Engineer: The site on the hinge domain of mouse structural maintenance of chromosomes protein 4 mixes exposed hydrophobic side chains with charged ones. How does a 74-residue minibinder cover the greasy surface without burying a charge that has no partner?

Target: PGIYGRLGDLGAIDEKYDIAISSCCHALDYIVVDSIDTAQECVNFLKKHNIGIATFIGLDKMTVWAKKMSKIQTPENTPRLFDLVKVKNEEIRQAFYFALRDTLVANNLDQATRV

Starting binder: MPFNFDENKDNLRKFLDEEKDKPIDEGYEKGLMALMVLALHQGMTEEVLAVYALLKKSEDPEIRAEAERFRAML

Folding the sequences together gives this model.
Amino acid sequence: PGIYGRLGDLGAIDEKYDIAISSCCHALDYIVVDSIDTAQECVNFLKKHNIGIATFIGLDKMTVWAKKMSKIQTPENTPRLFDLVKVKNEEIRQAFYFALRDTLVANNLDQATRV
Amino acid sequence: MPFNFDENKDNLRKFLDEEKDKPIDEGYEKGLMALMVLALHQGMTEEVLAVYALLKKSEDPEIRAEAERFRAML
């Protein structure tokens, strides 16, 4: 109830992109929860018991991204990482947009420096 | 900042040892679920199982089912 899991475990991407997405997105390690209130409870718990510090994504705050997710033009056959991730529901997809935004995949260094 | 248990590992183990012989505190359930997810990602299998044992004491069947779901990810 209220805890979905690590963002990186909630989506699937073709394995050939695993290194690229892991290298550019530390938010994959964030814990996805139903709301900012749940996130605060968990943060307080970890701090109270001196267990650690973790970063949380509250899905209730992710709805602002819905319009920005839908389309962009990409140069030189450089797909958006966000568009390559498969998820089961749109709430989780919004969290991935928060984490990845419009980050593009390049096939080589020369392409990466142009885009 | 990335989460890192190594700096607080002793505190985590003390907490889990202290709580194993107590009834579950209902206010801890969400925090324990988050902790289970964190320990899973860090490969801390003993700690995952210790948190699972605590969550199985919960009277809420949804809590127990979610704990089972995370344990199955080991």

Analyst: Every structure and binding outcome here is a computational prediction, not a measurement. Changes are always in the binder, and each variant is compared with the parent sequence, the best design up to that point.

Engineer: Take N8F+K22E+L38M. N8 rests against target N50 and I51, K22 has no steady contact, and L38 meets target I31 and A54. Would this variant be preferred?

Analyst: No, neither is predicted to bind better, so the parent sequence stays. F8 keeps only target I51, and M38 trades target I31 for L46, which suggests contact is redistributed with little net gain.

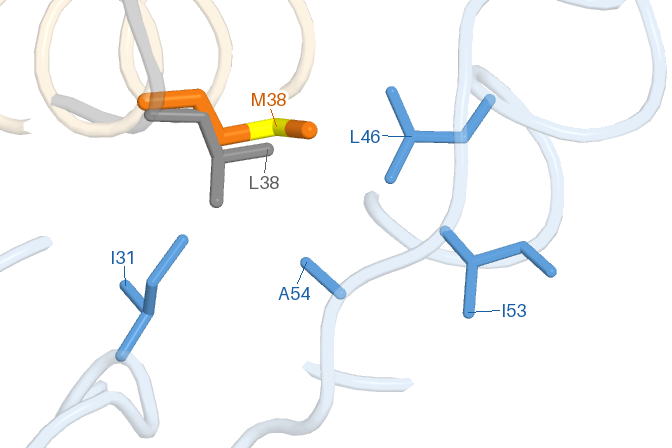
L38M, with the old side chain gray, the new one orange, and target I31, L46, I53 and A54 blue. Dashes in these pictures mark polar contacts in a single prediction; the text counts only contacts that most of the models share.

Engineer: In L12A+E66Q, the helix 1 leucine touches target I51 and the helix 4 glutamate touches target P1. Is the pair beneficial?

Analyst: Yes, it is predicted to be beneficial and becomes the parent sequence. A12 only grazes I51, Q66 stays on P1, and binder K30 gains a salt bridge with target E41. Less bulk may let the helices settle differently, but neither change can be credited alone.

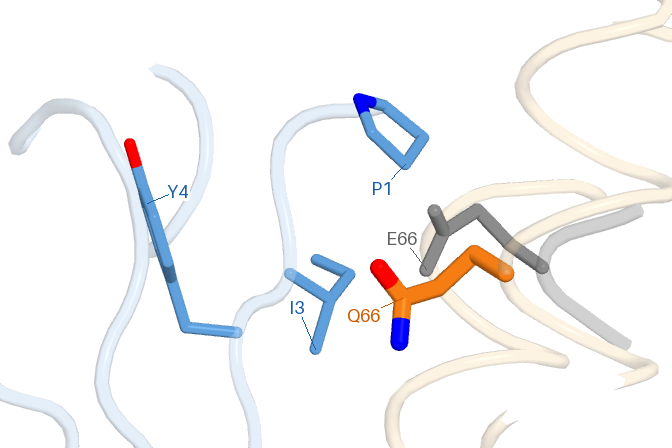
E66Q beside target P1, I3 and Y4.

Engineer: M33 lies against target P1 and I3, while loop residue M44 has no steady contact. What does M33L+M44L do to binding?

Analyst: Predicted binding is unaltered, and the parent sequence stays. L33 covers the same two residues, so either hydrophobic side chain seems to serve.

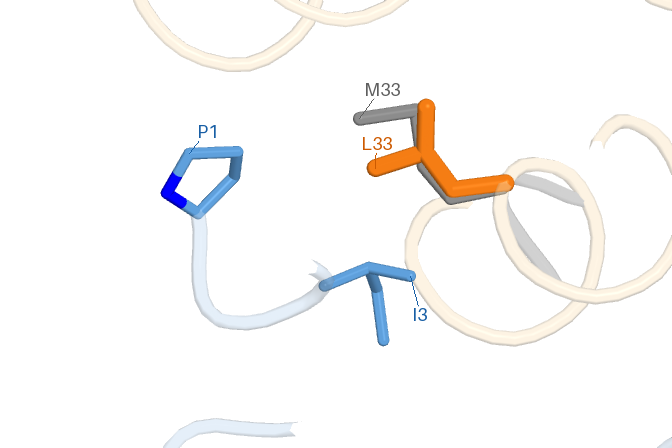
M33L beside target P1 and I3.

Engineer: N8 now touches target I51, M33 target P1 and I3, and L38 target I31, L46 and A54. Does the binder attach better after N8F+M33L+L38M?

Analyst: Yes, slightly better in the prediction, and all three carry forward. F8 lies on I51, L33 on I3, and M38 on L46 and A54. Binder Q66 and R69 gain hydrogen bonds to the target backbone, which may help. Each change has appeared in a neutral variant, so the small benefit may depend on the combination.

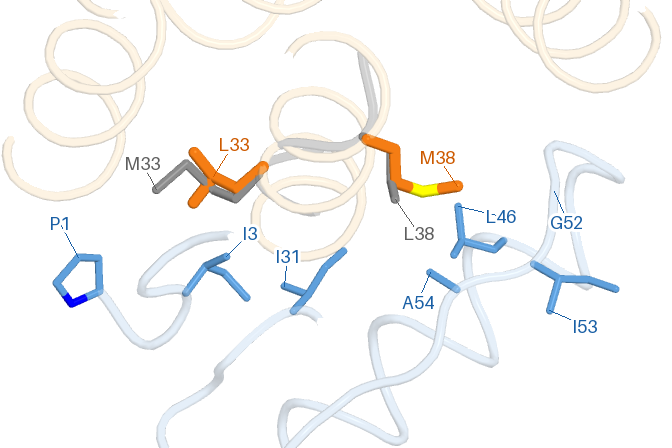
L38M and M33L among target P1, I3, I31, L46 and A54.

Engineer: F15 contacts target F45, H49 and I51. H41 lies against target R6 and hydrogen-bonds to target D29. Is F15L+H41A stronger or weaker?

Analyst: Weaker, as modelled, so it is dropped. L15 keeps the same partners, but A41 loses D29 and scarcely reaches R6. Losing that polar contact is the likelier cause, though the changes come together.

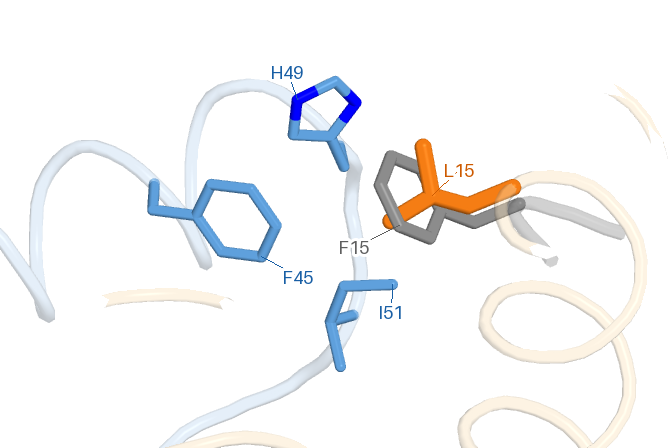
F15L beside target F45, H49 and I51.

Engineer: In M1S+Y28D+I63V, only Y28 starts with steady contacts, on target F45 and H49. Would this variant be preferred?

Analyst: Yes, it is predicted to bind better and becomes the parent sequence. S1 stays free, D28 keeps F45, V63 reaches target P1, and binder K30 gains a hydrogen bond to target T38. An acid may suit the neighborhood of target K48, although no salt bridge to it appears and no change is isolated.

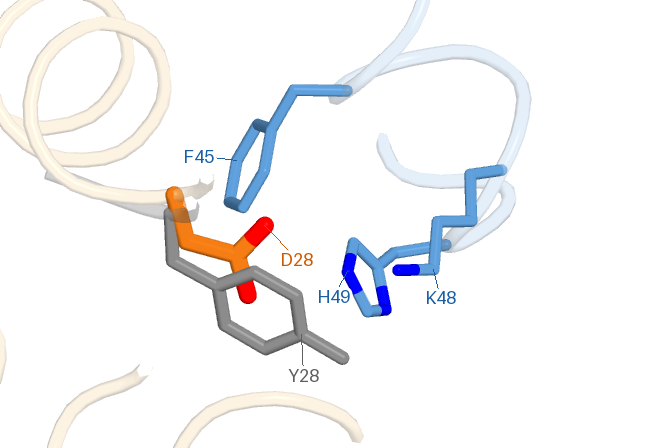
Y28D beside target F45, K48 and H49.

Engineer: Binder P2 grazes target I53, L32 touches target F45, and V37 sits against target G5, R6 and I31. Is P2H+L32W+V37E beneficial?

Analyst: No, it is predicted to be highly detrimental and is dropped. The binder shifts: H2 meets target H26, W32 keeps F45, and E37 moves to the target backbone at G2 and I3. Binder N11 loses its hydrogen bond to the backbone of target N50. A carboxylate is costly to strip of water, so it plausibly cannot take valine's place.

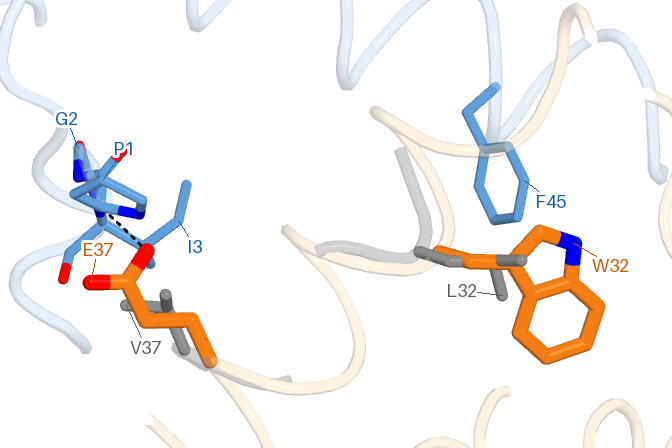
V37E and L32W near target P1, G2, I3 and F45, with the old binder laid onto the new pose.

Engineer: F3 brushes target I53, G31 brushes target C42 and F45, and V37 again meets target G5, R6 and I31. What is the consequence of F3V+G31V+V37E?

Analyst: Greatly reduced predicted binding, so the parent sequence stays. In a shifted pose, V3 grazes target D29, V31 meets target E41 and F45, and E37 has no steady partner. V37E is the shared suspect in both large losses, though added bulk at binder position 31 could also displace helix 2.

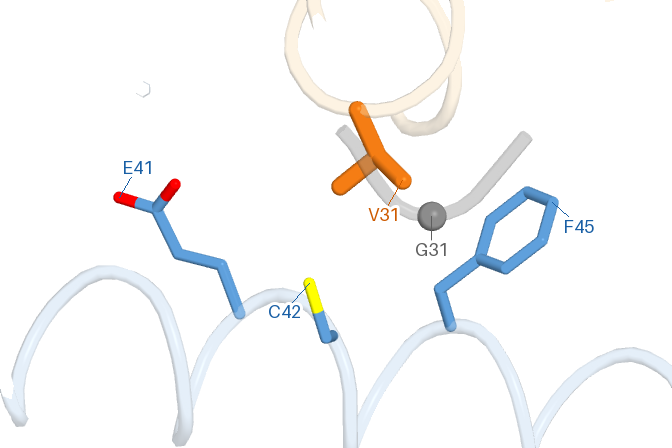
G31V beside target E41, C42 and F45.

Engineer: K30 bonds with target T38 and E41, V63 touches target P1, and M73 touches target D9. Does the binder attach better after K30I+V63I+M73S?

Analyst: No, it is expected to attach about as before, and nothing carries forward. I30 only skims target T38, E41 and C42, while I63 and S73 lack steady contacts. Binder D28 gains bonds to target K48 and H49, which may compensate.

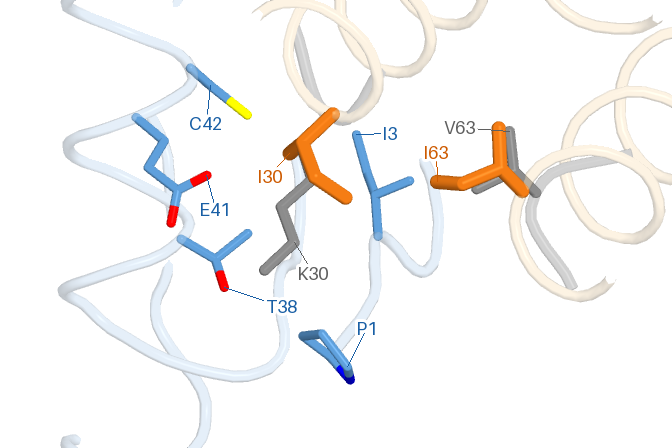
K30I and V63I with target P1, I3, T38, E41 and C42.

Engineer: F15H+H41K replaces the ring on target F45, H49 and I51 and the histidine on target R6 and D29. Stronger or weaker?

Analyst: Neither; it is computed to be on par, so the parent sequence stays. H15 keeps the same neighbors, and K41 forms a salt bridge with D29. Unlike alanine, lysine still offers that acid a partner, which probably explains the tolerance.

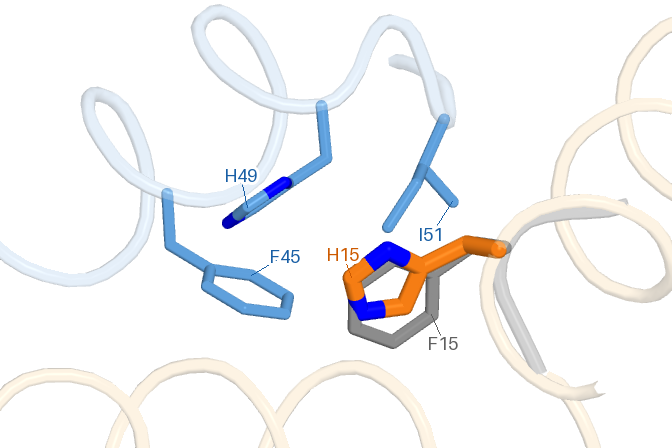
F15H beside target F45, H49 and I51.

Engineer: L33 touches target P1 and I3, Q66 target P1, and M73 target D9. Would L33I+Q66N+M73Q be preferred?

Analyst: No, the prediction favors neither, and the parent sequence stays. I33 keeps I3, while N66 and Q73 make only glancing contact. These two helix 4 positions appear to contribute little.

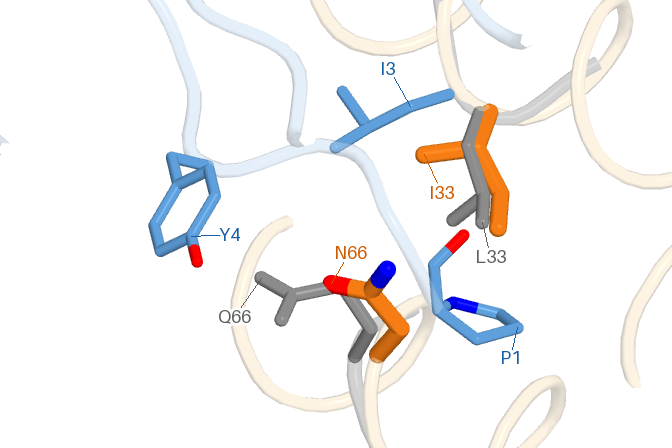
L33I and Q66N near target P1, I3 and Y4.

Engineer: K30I+Q66W replaces the lysine bonded to target T38 and E41 and the glutamine on target P1. Is it beneficial?

Analyst: No, it is predicted to be inconsequential and is not kept. I30 nestles against target I3, T38, E41 and C42, and W66 covers target P1 and Y4. Nonpolar contact seems to replace the polar bonds without surpassing them.

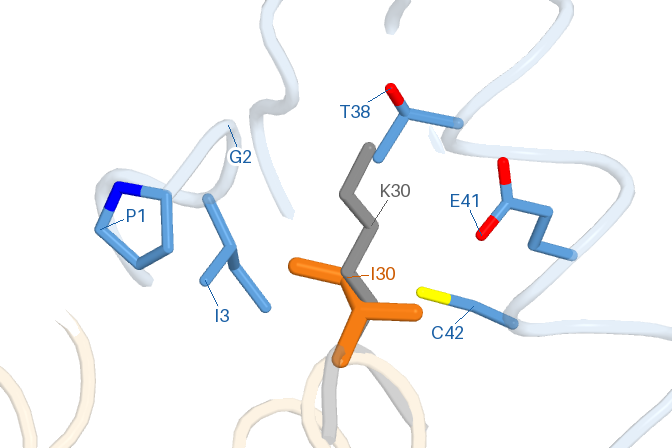
K30I among target I3, T38, E41 and C42.

Engineer: M36 and V48 have no steady contacts, while H41 engages target R6 and D29. Summarise the effect of M36L+H41D+V48A.

Analyst: Reduced predicted binding, so it is dropped. L36 and A48 remain off the interface. D41 forms a salt bridge with R6 but puts negative charge beside D29. Repulsion probably outweighs the bridge, though the other changes could affect the binder's own packing.

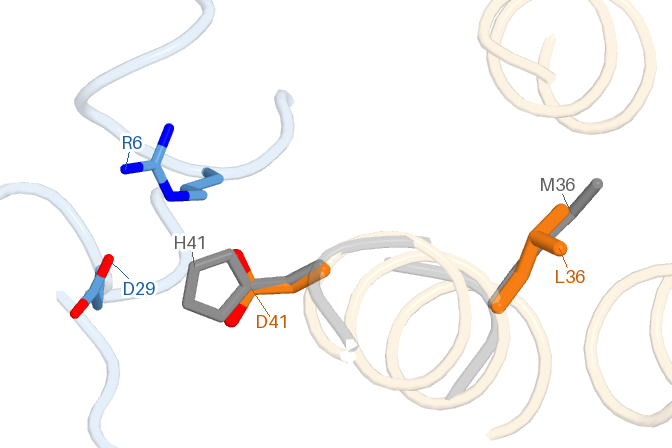
H41D and M36L with target R6 and D29.

Engineer: F15 meets target F45, H49 and I51, L32 target F45, and V63 target P1. Does the binder attach better after F15E+L32Y+V63Y?

Analyst: No, about as before in the model, and the parent sequence stays. E15 loses F45 but keeps I51 and hydrogen-bonds to H49. Both tyrosines keep their predecessors' partners. These positions may be exposed enough to accept polar groups.

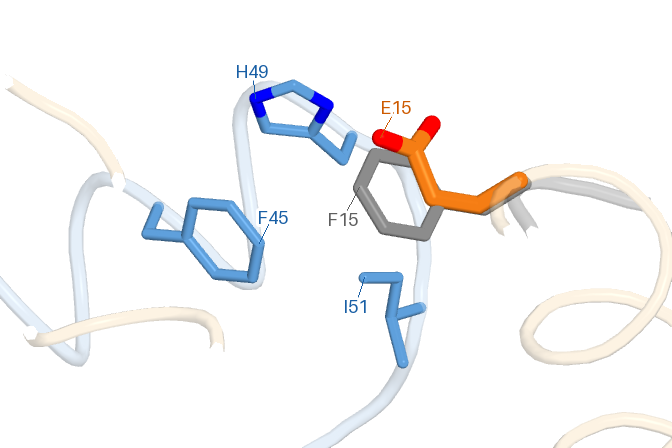
F15E beside target F45, H49 and I51.

Engineer: A34 sits against target C42 and F56, K30 bonds with target T38 and E41, and H41 with target D29. Is K30L+A34W+H41Y stronger or weaker?

Analyst: Far weaker by prediction, so it is dropped. L30 touches target P1, T38 and E41, and Y41 keeps the D29 hydrogen bond. W34 reaches target I31, L46, I51, A54 and F56, but binder L33, L35 and V37 each lose contact with a partner. Tryptophan may prop helix 2 out of place, though its effect is not isolated.

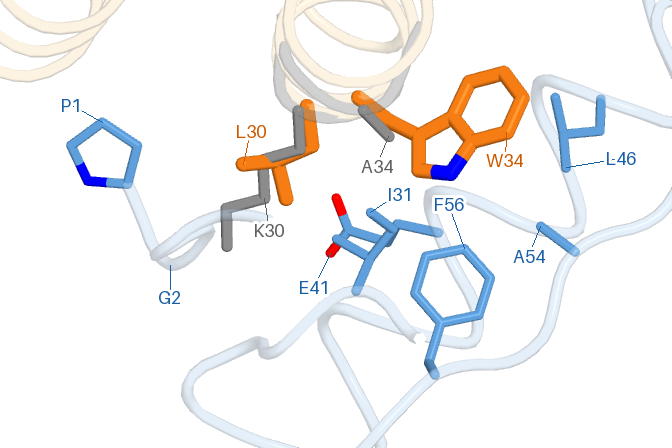
A34W and K30L among target P1, I31, E41, L46, A54 and F56.

Engineer: With K30 bonded to target T38 and E41, and Q66 on target P1, would K30I+Q66F be preferred?

Analyst: No, neither is predicted to bind better, and the parent sequence stays. I30 contacts target G2, I3, T38, E41 and C42, while F66 covers target P1 and I3. Again, this looks like an even trade of polar bonds for packing.

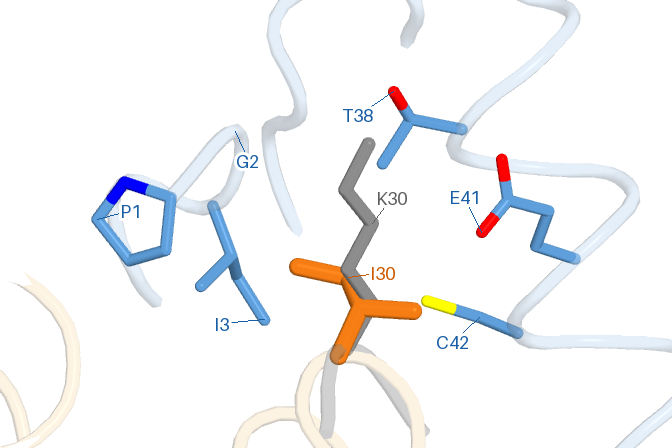
K30I among target G2, I3, T38, E41 and C42.

Engineer: Which design ranks best overall?

Analyst: The one carrying M1S+N8F+L12A+Y28D+M33L+L38M+I63V+E66Q. It is predicted to bind far better than the start, with a confidently modelled interface.

Its sequence: SPFNFDEFKDNARKFLDEEKDKPIDEGDEKGLLALMVMALHQGMTEEVLAVYALLKKSEDPEVRAQAERFRAML

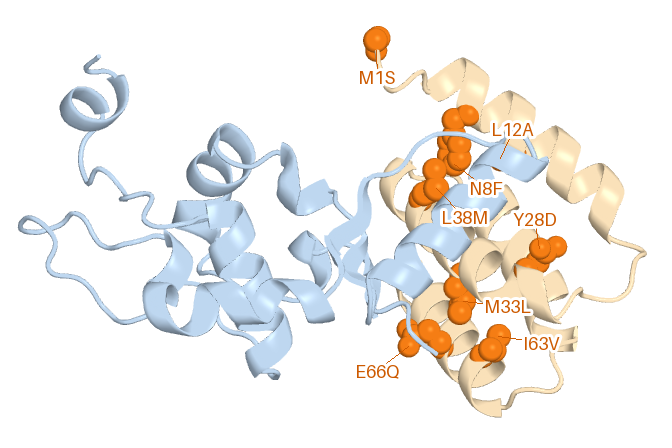
The whole final complex, with the target pale blue, the binder pale orange, and side chains that differ from the start as orange spheres.

Engineer: What does this target want from a binder?

Analyst: The predictions favor a closely seated, hydrophobic helix 2: small A34 against target C42 and F56, V37 against target G5, R6 and I31, and methionine or leucine at 33 and 38. Binder position 41 is best served by a partner for target D29, such as histidine or lysine. Alongside, binder F8, F15 and L35 cover target I51, and N11 bonds to the backbone of target N50.

Binder position 30 accepts lysine or isoleucine, and positions 15, 66 and 73 tolerate varied chemistry. Smaller residues at 12 and 28 accompany the clearer predicted gains. Although the changes come in groups, the predictions argue against glutamate at 37, a bulky ring at 34, and alanine or aspartate at 41.